The target was the FabA/FabZ beta-hydroxyacyl-(acyl-carrier-protein) dehydratase from Desulfuromonas.

Target sequence: MTSPVRNEILHSSCTDLRIEQDTAEQSFVLSEAFIGFSGHFPGYPIVPGVIQVLMAQIVAEQAGLVSQSPQAMQRAKFHRQLRPQERIVVRCTAKTVRGKSVIDAALLVDDELASTFWLTLA

Starting nanobody binder, numbered sequentially along the chain: QVQLVESGGGLVQAGGSLRLSCAASGSTFEPLMEGWYRQAPGKQRELVAAIILGNMLFYADSVKGRFTLSRDNAKNTVYLQMNSLKPEDTAVYYCNVEDGGSYWGQGTQVTVSS

A model of the two together, with the target as the first chain:
């Protein structure tokens, strides 16, 4: 649970967690030294997709939107690369879709969608 | 350093099965992601199946119900069981592990003949 990558993400927050209804939001800035960039890519660091999923899971957990770990990821779309020093807004909305609890995650930079995906709880 | 050794690729008739293996060596670690990508000629590399954050499963829509990802912790090996293979599954399959760094196998060819 307390991995070095997770801790670096937690310490990269630049806003407090905001919760309104079933939606939680928090912003992060990852430095160029972020350990999650290793191997992605020499001379041009980008935030890997798995790190984006971890950021969403962290926000959902801190907001109490999940009581147990998500079991699947679905509907993933990655519209643009996320870079060091960009202010990344992570937004998680709790939904029920066809009887299943889902976290609808979005990552945004400058109010533009960078990625979206669903985390399915059970 | 983590080294990934892939095996199990080959030529198989449509409707057949193959089991890909990816054995990791060189260190103990708790990966953020373990899985398989594939790249067909003239196409972009796509994520096929992954274990994300230790327990979250992902499967591409094109393989759901036919492919199964599993892990043998004693052997530090990830398996991709591929059933009901179709010619469109023909590709080079790459094992990938993410743990803060990114590690890739060299690829194993899967060819499905009609």

All structures and outcomes here were predicted by computation, and none was measured in an experiment.

The first mutant carried Ile52Leu in the binder's CDR2, where isoleucine rested against the target's Met73. With leucine in place, the target was predicted to be engaged better than by the starting design. Leu52 kept Met73 and also reached Val50 on a target helix, as did the binder's neighbouring Leu53. Moving the side chain's branch farther from the backbone probably helped it span these hydrophobic residues. This mutant became the template, the best design so far and the basis for the next replacement.

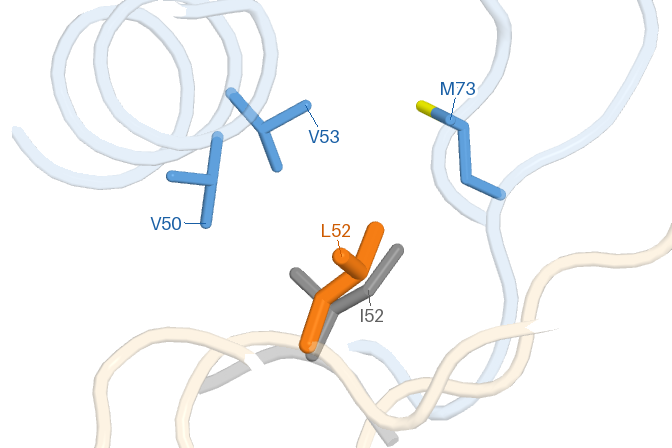
Ile52Leu, with the old side chain in gray, the new one in orange, and the target's Val50, Val53 and Met73 in blue. Here and below, any dashes link polar atoms that lie close in one sampled model; a bond that most other predictions lack is treated as absent in the text.

Phe58Tyr changed a CDR2 ring that also lay against the target's Met73. The prediction was a large improvement on the template. Tyr58 kept that contact, and the binder's Leu32 picked up the target's Val5. The added hydroxyl may have suited a partly exposed position, but no new hydrogen bond to the target appeared, and the contacts did not explain so large a gain. Tyr58 was carried forward.

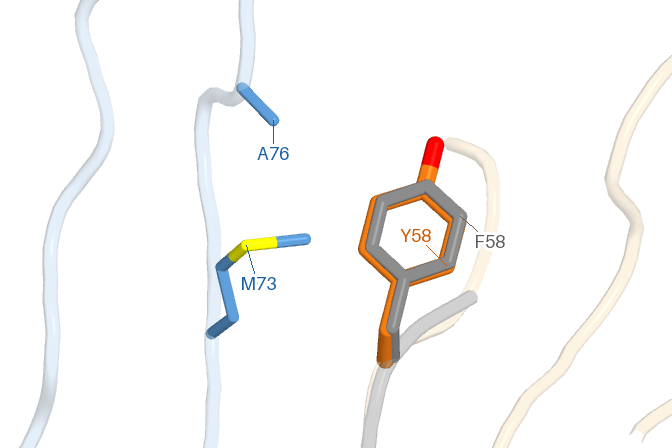
Phe58Tyr beside the target's Met73 and Ala76.

In CDR3, Gly101Leu replaced a glycine that only grazed the target's Ser38. Relative to the template, it weakened the modelled association. Leucine made no more of the contact than glycine had, so it probably cost backbone freedom while leaving a greasy side chain with little to bury against. Gly101 stayed.

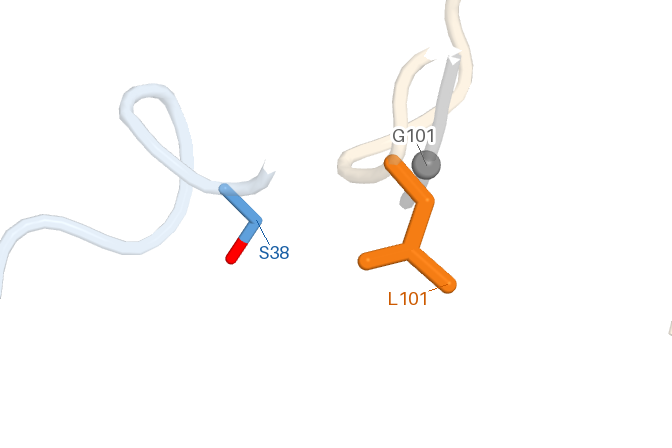
Gly101Leu near the target's Ser38.

Leu52Ile restored the original residue where leucine bridged the target's Val50 and Met73, this time with Tyr58 in the binder. The replacement was expected to make binding much weaker. Ile52 held Met73 but lost Val50, and a hydrogen bond gained between the binder's Asn55 and the backbone of the target's Pro70 did not compensate. This supported the idea that leucine's reach mattered, and Leu52 was kept.

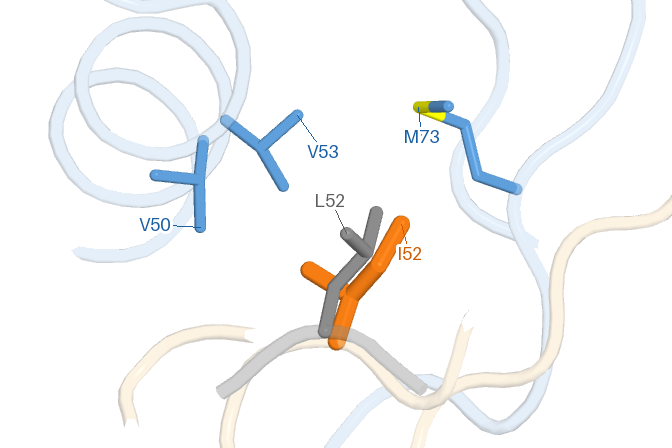
Leu52Ile among the target's Val50, Val53 and Met73.

Tyr58Ser removed the aromatic ring lying on the target's Met73. In the predictions, this mutant performed far worse than the template. Serine still touched Met73, while the binder's Leu32 lost the target's Val5. A hydroxyl on a short side chain was apparently no substitute for a broad ring, which is generally a good partner for methionine. The template was unchanged.

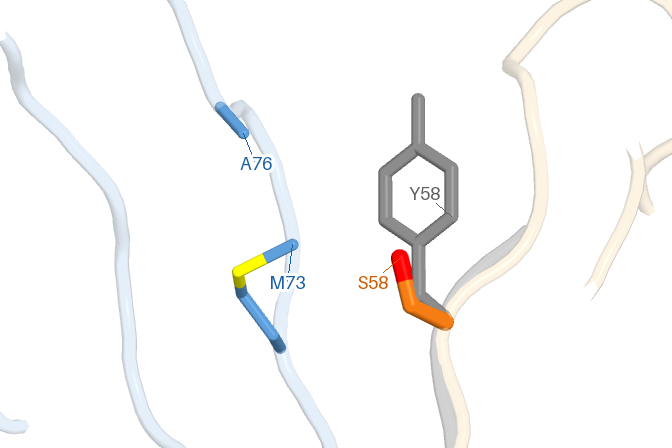
Tyr58Ser with the target's Met73 and Ala76.

Tyr58Trp put a larger ring system at the same contact with the target's Met73. Binding was expected to be much weaker than the template's. Tryptophan also lay against Met73, so the contacts offered no clear explanation. Taken with phenylalanine and serine, the result suggested a preference for tyrosine's particular combination of a single ring and a polar tip. Tyr58 remained.

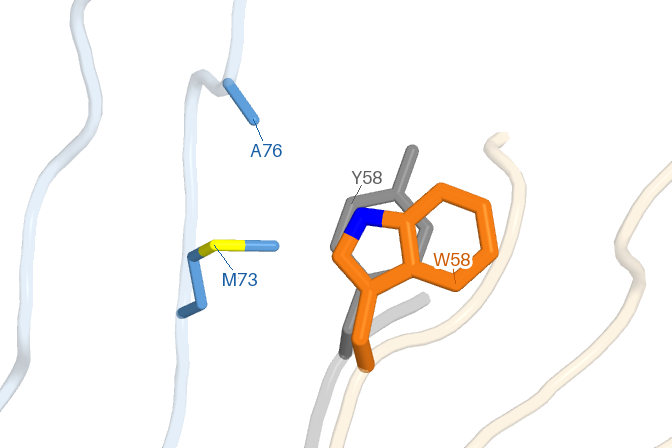
Tyr58Trp next to the target's Met73 and Ala76.

Leu53Phe altered a CDR2 leucine nestled against the target's helical residues Val50, Val53 and Leu54. With phenylalanine there, the modelled binder engaged the target less well than the template did. The ring touched the same residues, but the binder's Leu52 traded the target's Met73 for Val53. The extra bulk may have pushed this neighbour out of its preferred seat, and the replacement was dropped.

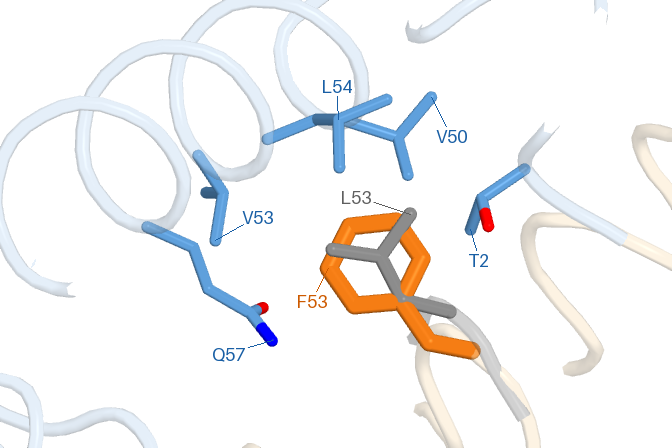
Leu53Phe facing the target's Val50, Val53 and Leu54.

In CDR1, Leu32Ala shortened a side chain that contacted the target's Met1, Thr2, Val5 and Val50. The computed result was a large regression from the template. No reliable binding arrangement emerged, so there were no new contacts to interpret. Leucine had probably served as a hydrophobic anchor between the target's N-terminus and Val50, a gap too wide for alanine's methyl group. Leu32 was retained.

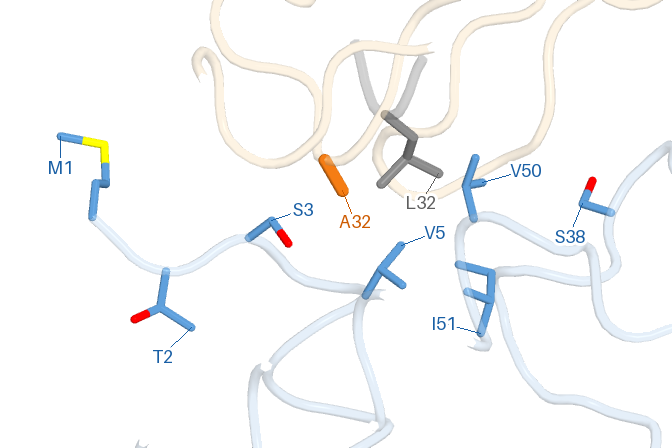
Leu32Ala with the target's Met1, Thr2, Val5 and Val50.

Glu98His replaced a CDR3 glutamate that lightly brushed the target's Ser38 and His40. Compared with the template, it weakened the predicted association. His98 hydrogen-bonded to the backbone of the target's Gly36 and leaned on Gly36, Pro48 and Val50, and the binder's Tyr58 and Ser102 gained contacts too. However, the binder's Leu32 lost Val50. The new interactions may have come at the expense of a more valuable one, and Glu98 stayed.

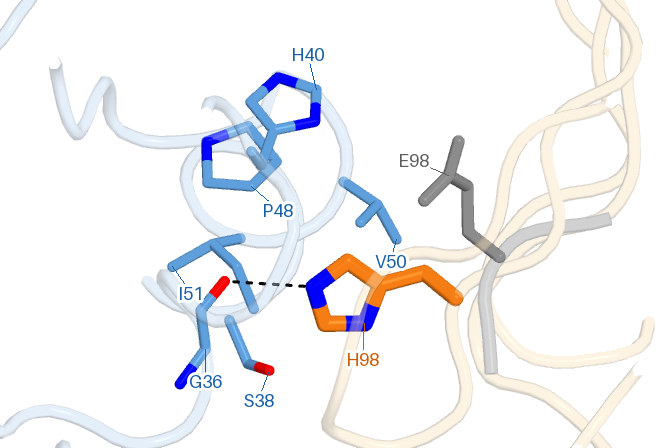
Glu98His near the target's Gly36, Ser38, His40, Pro48 and Val50.

Leu53Asp introduced a negative charge where leucine met the target's Val50, Val53 and Leu54. This replacement was predicted to make binding much weaker. The binder could no longer be placed on the target with confidence. A likely reason was the cost of stripping water from a carboxylate against hydrocarbon side chains that offered it nothing in return. The template kept its leucine.

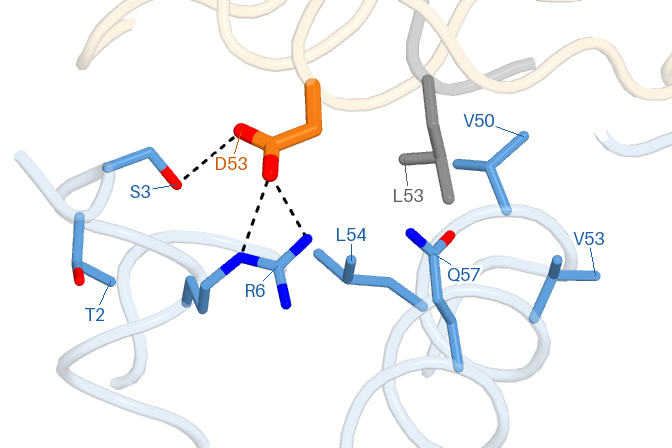
Leu53Asp with the target's Val50, Val53, Leu54 and Gln57.

Leu53Ile exchanged the same leucine, on the target's Val50, Val53 and Leu54, for its isomer. Against the target, the modelled mutant performed far worse than the template. Ile53 retained Val53 and Leu54, but both it and the binder's Leu32 lost Val50. Hydrophobicity alone seemed insufficient here, with branching close to the backbone making a poorer fit to the helix. The mutant was set aside.

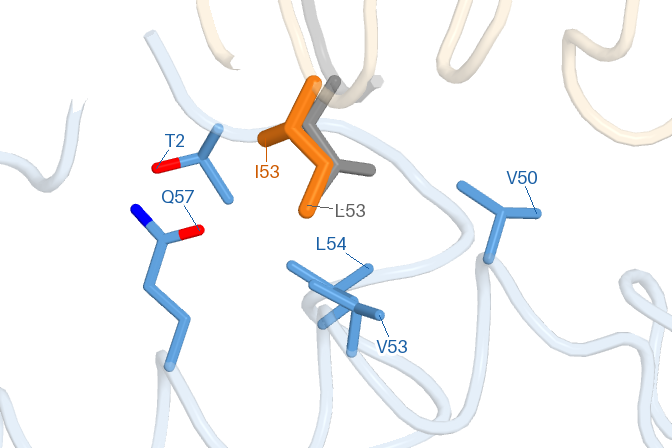
Leu53Ile beside the target's Val50, Val53 and Leu54.

Met33Gln placed a polar amide in CDR1, where methionine pressed against the target's Val50. For this mutant, binding was expected to be stronger than the template's. Gln33 itself hardly reached Val50, but hydrogen bonds appeared from the backbone of the binder's Glu30 to the target's Thr2, and from the binder's Glu98 to the target's Ser38. The benefit was probably indirect, letting the surrounding loops settle more favorably. This mutant became the template.

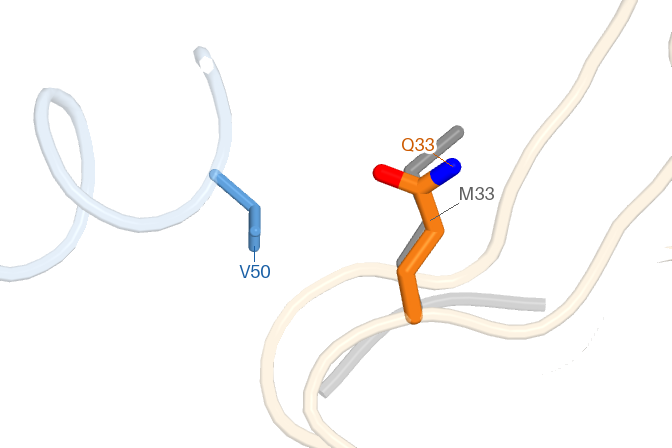
Met33Gln next to the target's Val50.

Glu30Asp shortened a CDR1 residue that hydrogen-bonded with the target's Met1, Thr2 and Ser3. With aspartate in place, the target was predicted to be engaged about as well as by the template. Asp30 lost the bonds to Ser3 but lay against Thr2 and preserved the backbone pairing with Met1 and Thr2. That pairing may have mattered more than side-chain length. With no clear gain, Glu30 was kept.

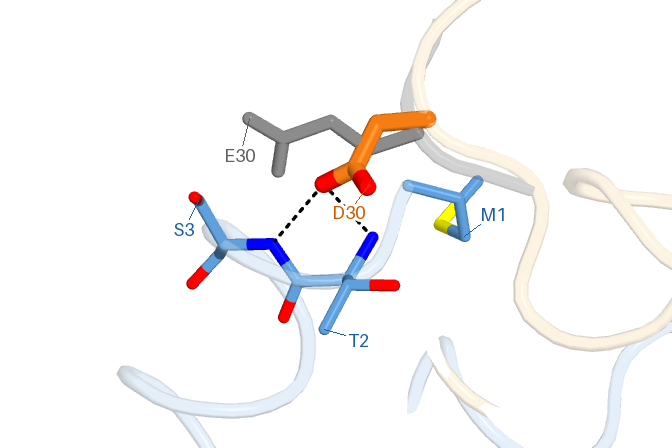
Glu30Asp alongside the target's Met1, Thr2 and Ser3.

Met56Tyr changed a CDR2 methionine that touched the target's Val53, Pro70, Gln71, Ala72, Met73 and Leu119. The prediction was a large step back from the template. Tyrosine kept those contacts and added hydrogen bonds to the target's Gln57 and Pro70 backbone, but the binder shifted. Although contacts formed elsewhere, its Phe29 and Glu30 lost their backbone bonds to the target's N-terminus. The rigid ring probably fitted only by displacing the binder, and it was not adopted.

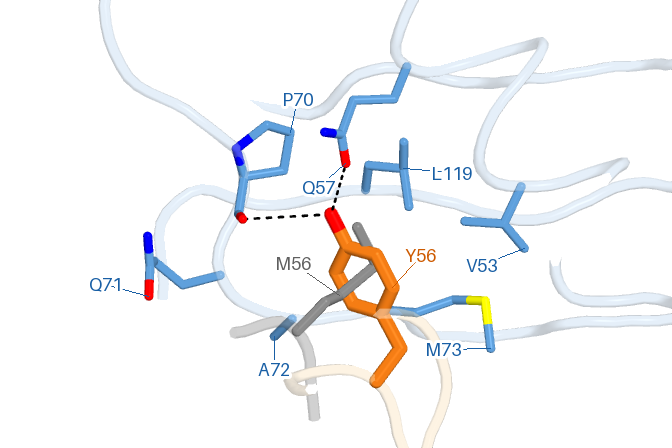
Met56Tyr among the target's Val53, Gln57, Pro70, Met73 and Leu119.

Leu52Gln put a polar side chain where leucine spanned the target's Val50 and Met73. Relative to the template, it greatly weakened the computed association. Gln52 kept only Val50, and the binder again moved and lost its backbone bonds to the target's Met1 and Thr2. New contacts, including a salt bridge from the binder's Asp61 to the target's Lys77, did not make up the difference. An amide seemed poorly suited to this nonpolar spot, so Leu52 stayed.

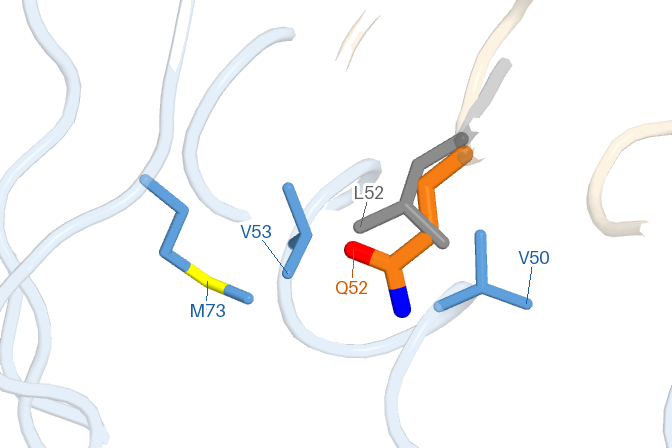
Leu52Gln with the target's Val50, Val53 and Met73.

Leu53Asn replaced a leucine that, in the current template, sat against the target's Val50 and Leu54. It was expected to make binding far weaker. As with aspartate, no dependable model of the complex emerged. Because asparagine is neutral, charge alone could not account for both results, and the loss of a well-fitted hydrophobic side chain was the likelier common cause. Leu53 was retained.

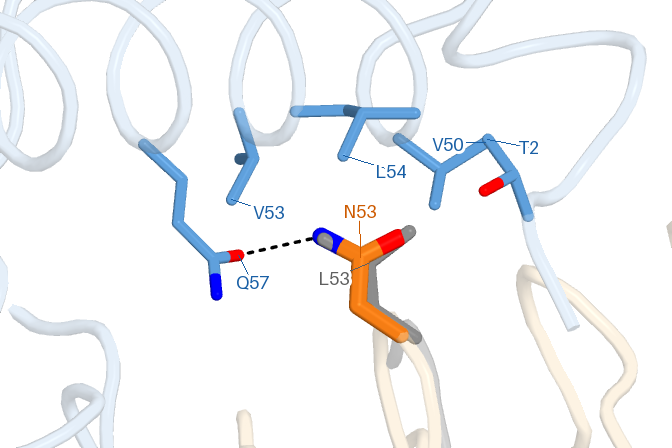
Leu53Asn with the target's Val50, Val53 and Leu54.

Met56Ile put a shorter, branched residue where methionine contacted the target's Val53, Leu119 and the stretch from Pro70 to Met73. This mutant was predicted to perform better than the template. Ile56 touched only Pro70, Ala72 and Met73, so broader contact was not the explanation. Isoleucine is compact and favors an extended backbone, which may have steadied the pairing of the binder's adjacent Leu57 with the target's strand. The replacement was carried forward.

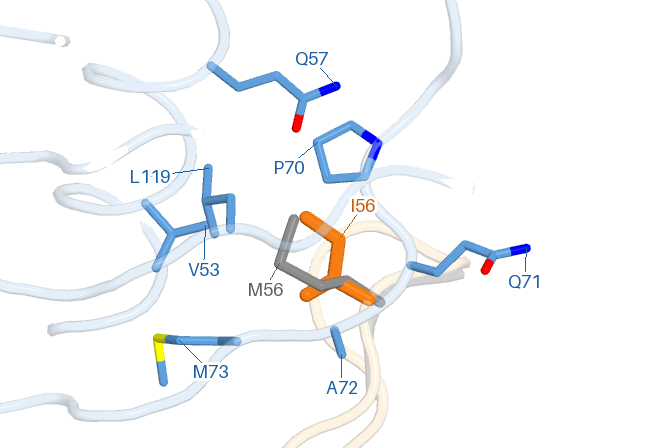
Met56Ile among the target's Val53, Pro70, Ala72, Met73 and Leu119.

The best design overall was Met33Gln/Ile52Leu/Met56Ile/Phe58Tyr. It was predicted to bind far better than the starting nanobody, and its interface was modelled with confidence.

Final sequence: QVQLVESGGGLVQAGGSLRLSCAASGSTFEPLQEGWYRQAPGKQRELVAAILLGNILYYADSVKGRFTLSRDNAKNTVYLQMNSLKPEDTAVYYCNVEDGGSYWGQGTQVTVSS

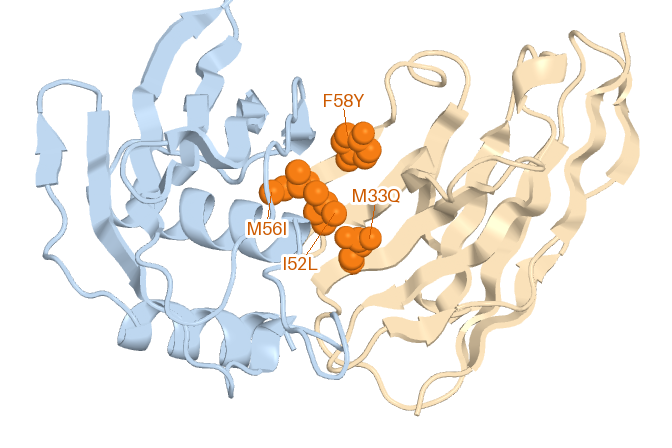
The whole final complex, with the target in pale blue, the binder in pale orange and the side chains that differ from the start as orange spheres.

For this target, the predictions favored precisely shaped hydrophobic side chains against its Val50, Val53, Leu54 and Met73. On the binder, that meant leucine at 32 to link the target's N-terminus with Val50, leucine at 52 to bridge Val50 and Met73, and leucine at 53 to fit the helix. Along the target's strand, compact isoleucine did best at binder position 56, and tyrosine at 58. Glutamine was preferred to methionine at 33, despite making little contact itself.

Hydrogen bonds framed this core in the favored model. The binder's Phe29 and Glu30 paired through their backbones with the target's N-terminus, and its Leu57 did so with the target's Gln71 and Met73. The binder's Asn55 bonded to the backbone of the target's Pro70, and its Glu98 and Gly101 to the target's Ser38. Either acidic residue served at binder position 30.

The predictions argued against polar residues or isoleucine at binder positions 52 and 53, small side chains at 32 and 58, and the added bulk of Phe53, Tyr56 or Trp58. His98 and Leu101 were also disfavored. Extra hydrogen bonds or a salt bridge brought no predicted benefit when they came with lost packing on the target's Val50 or lost backbone pairing at its N-terminus.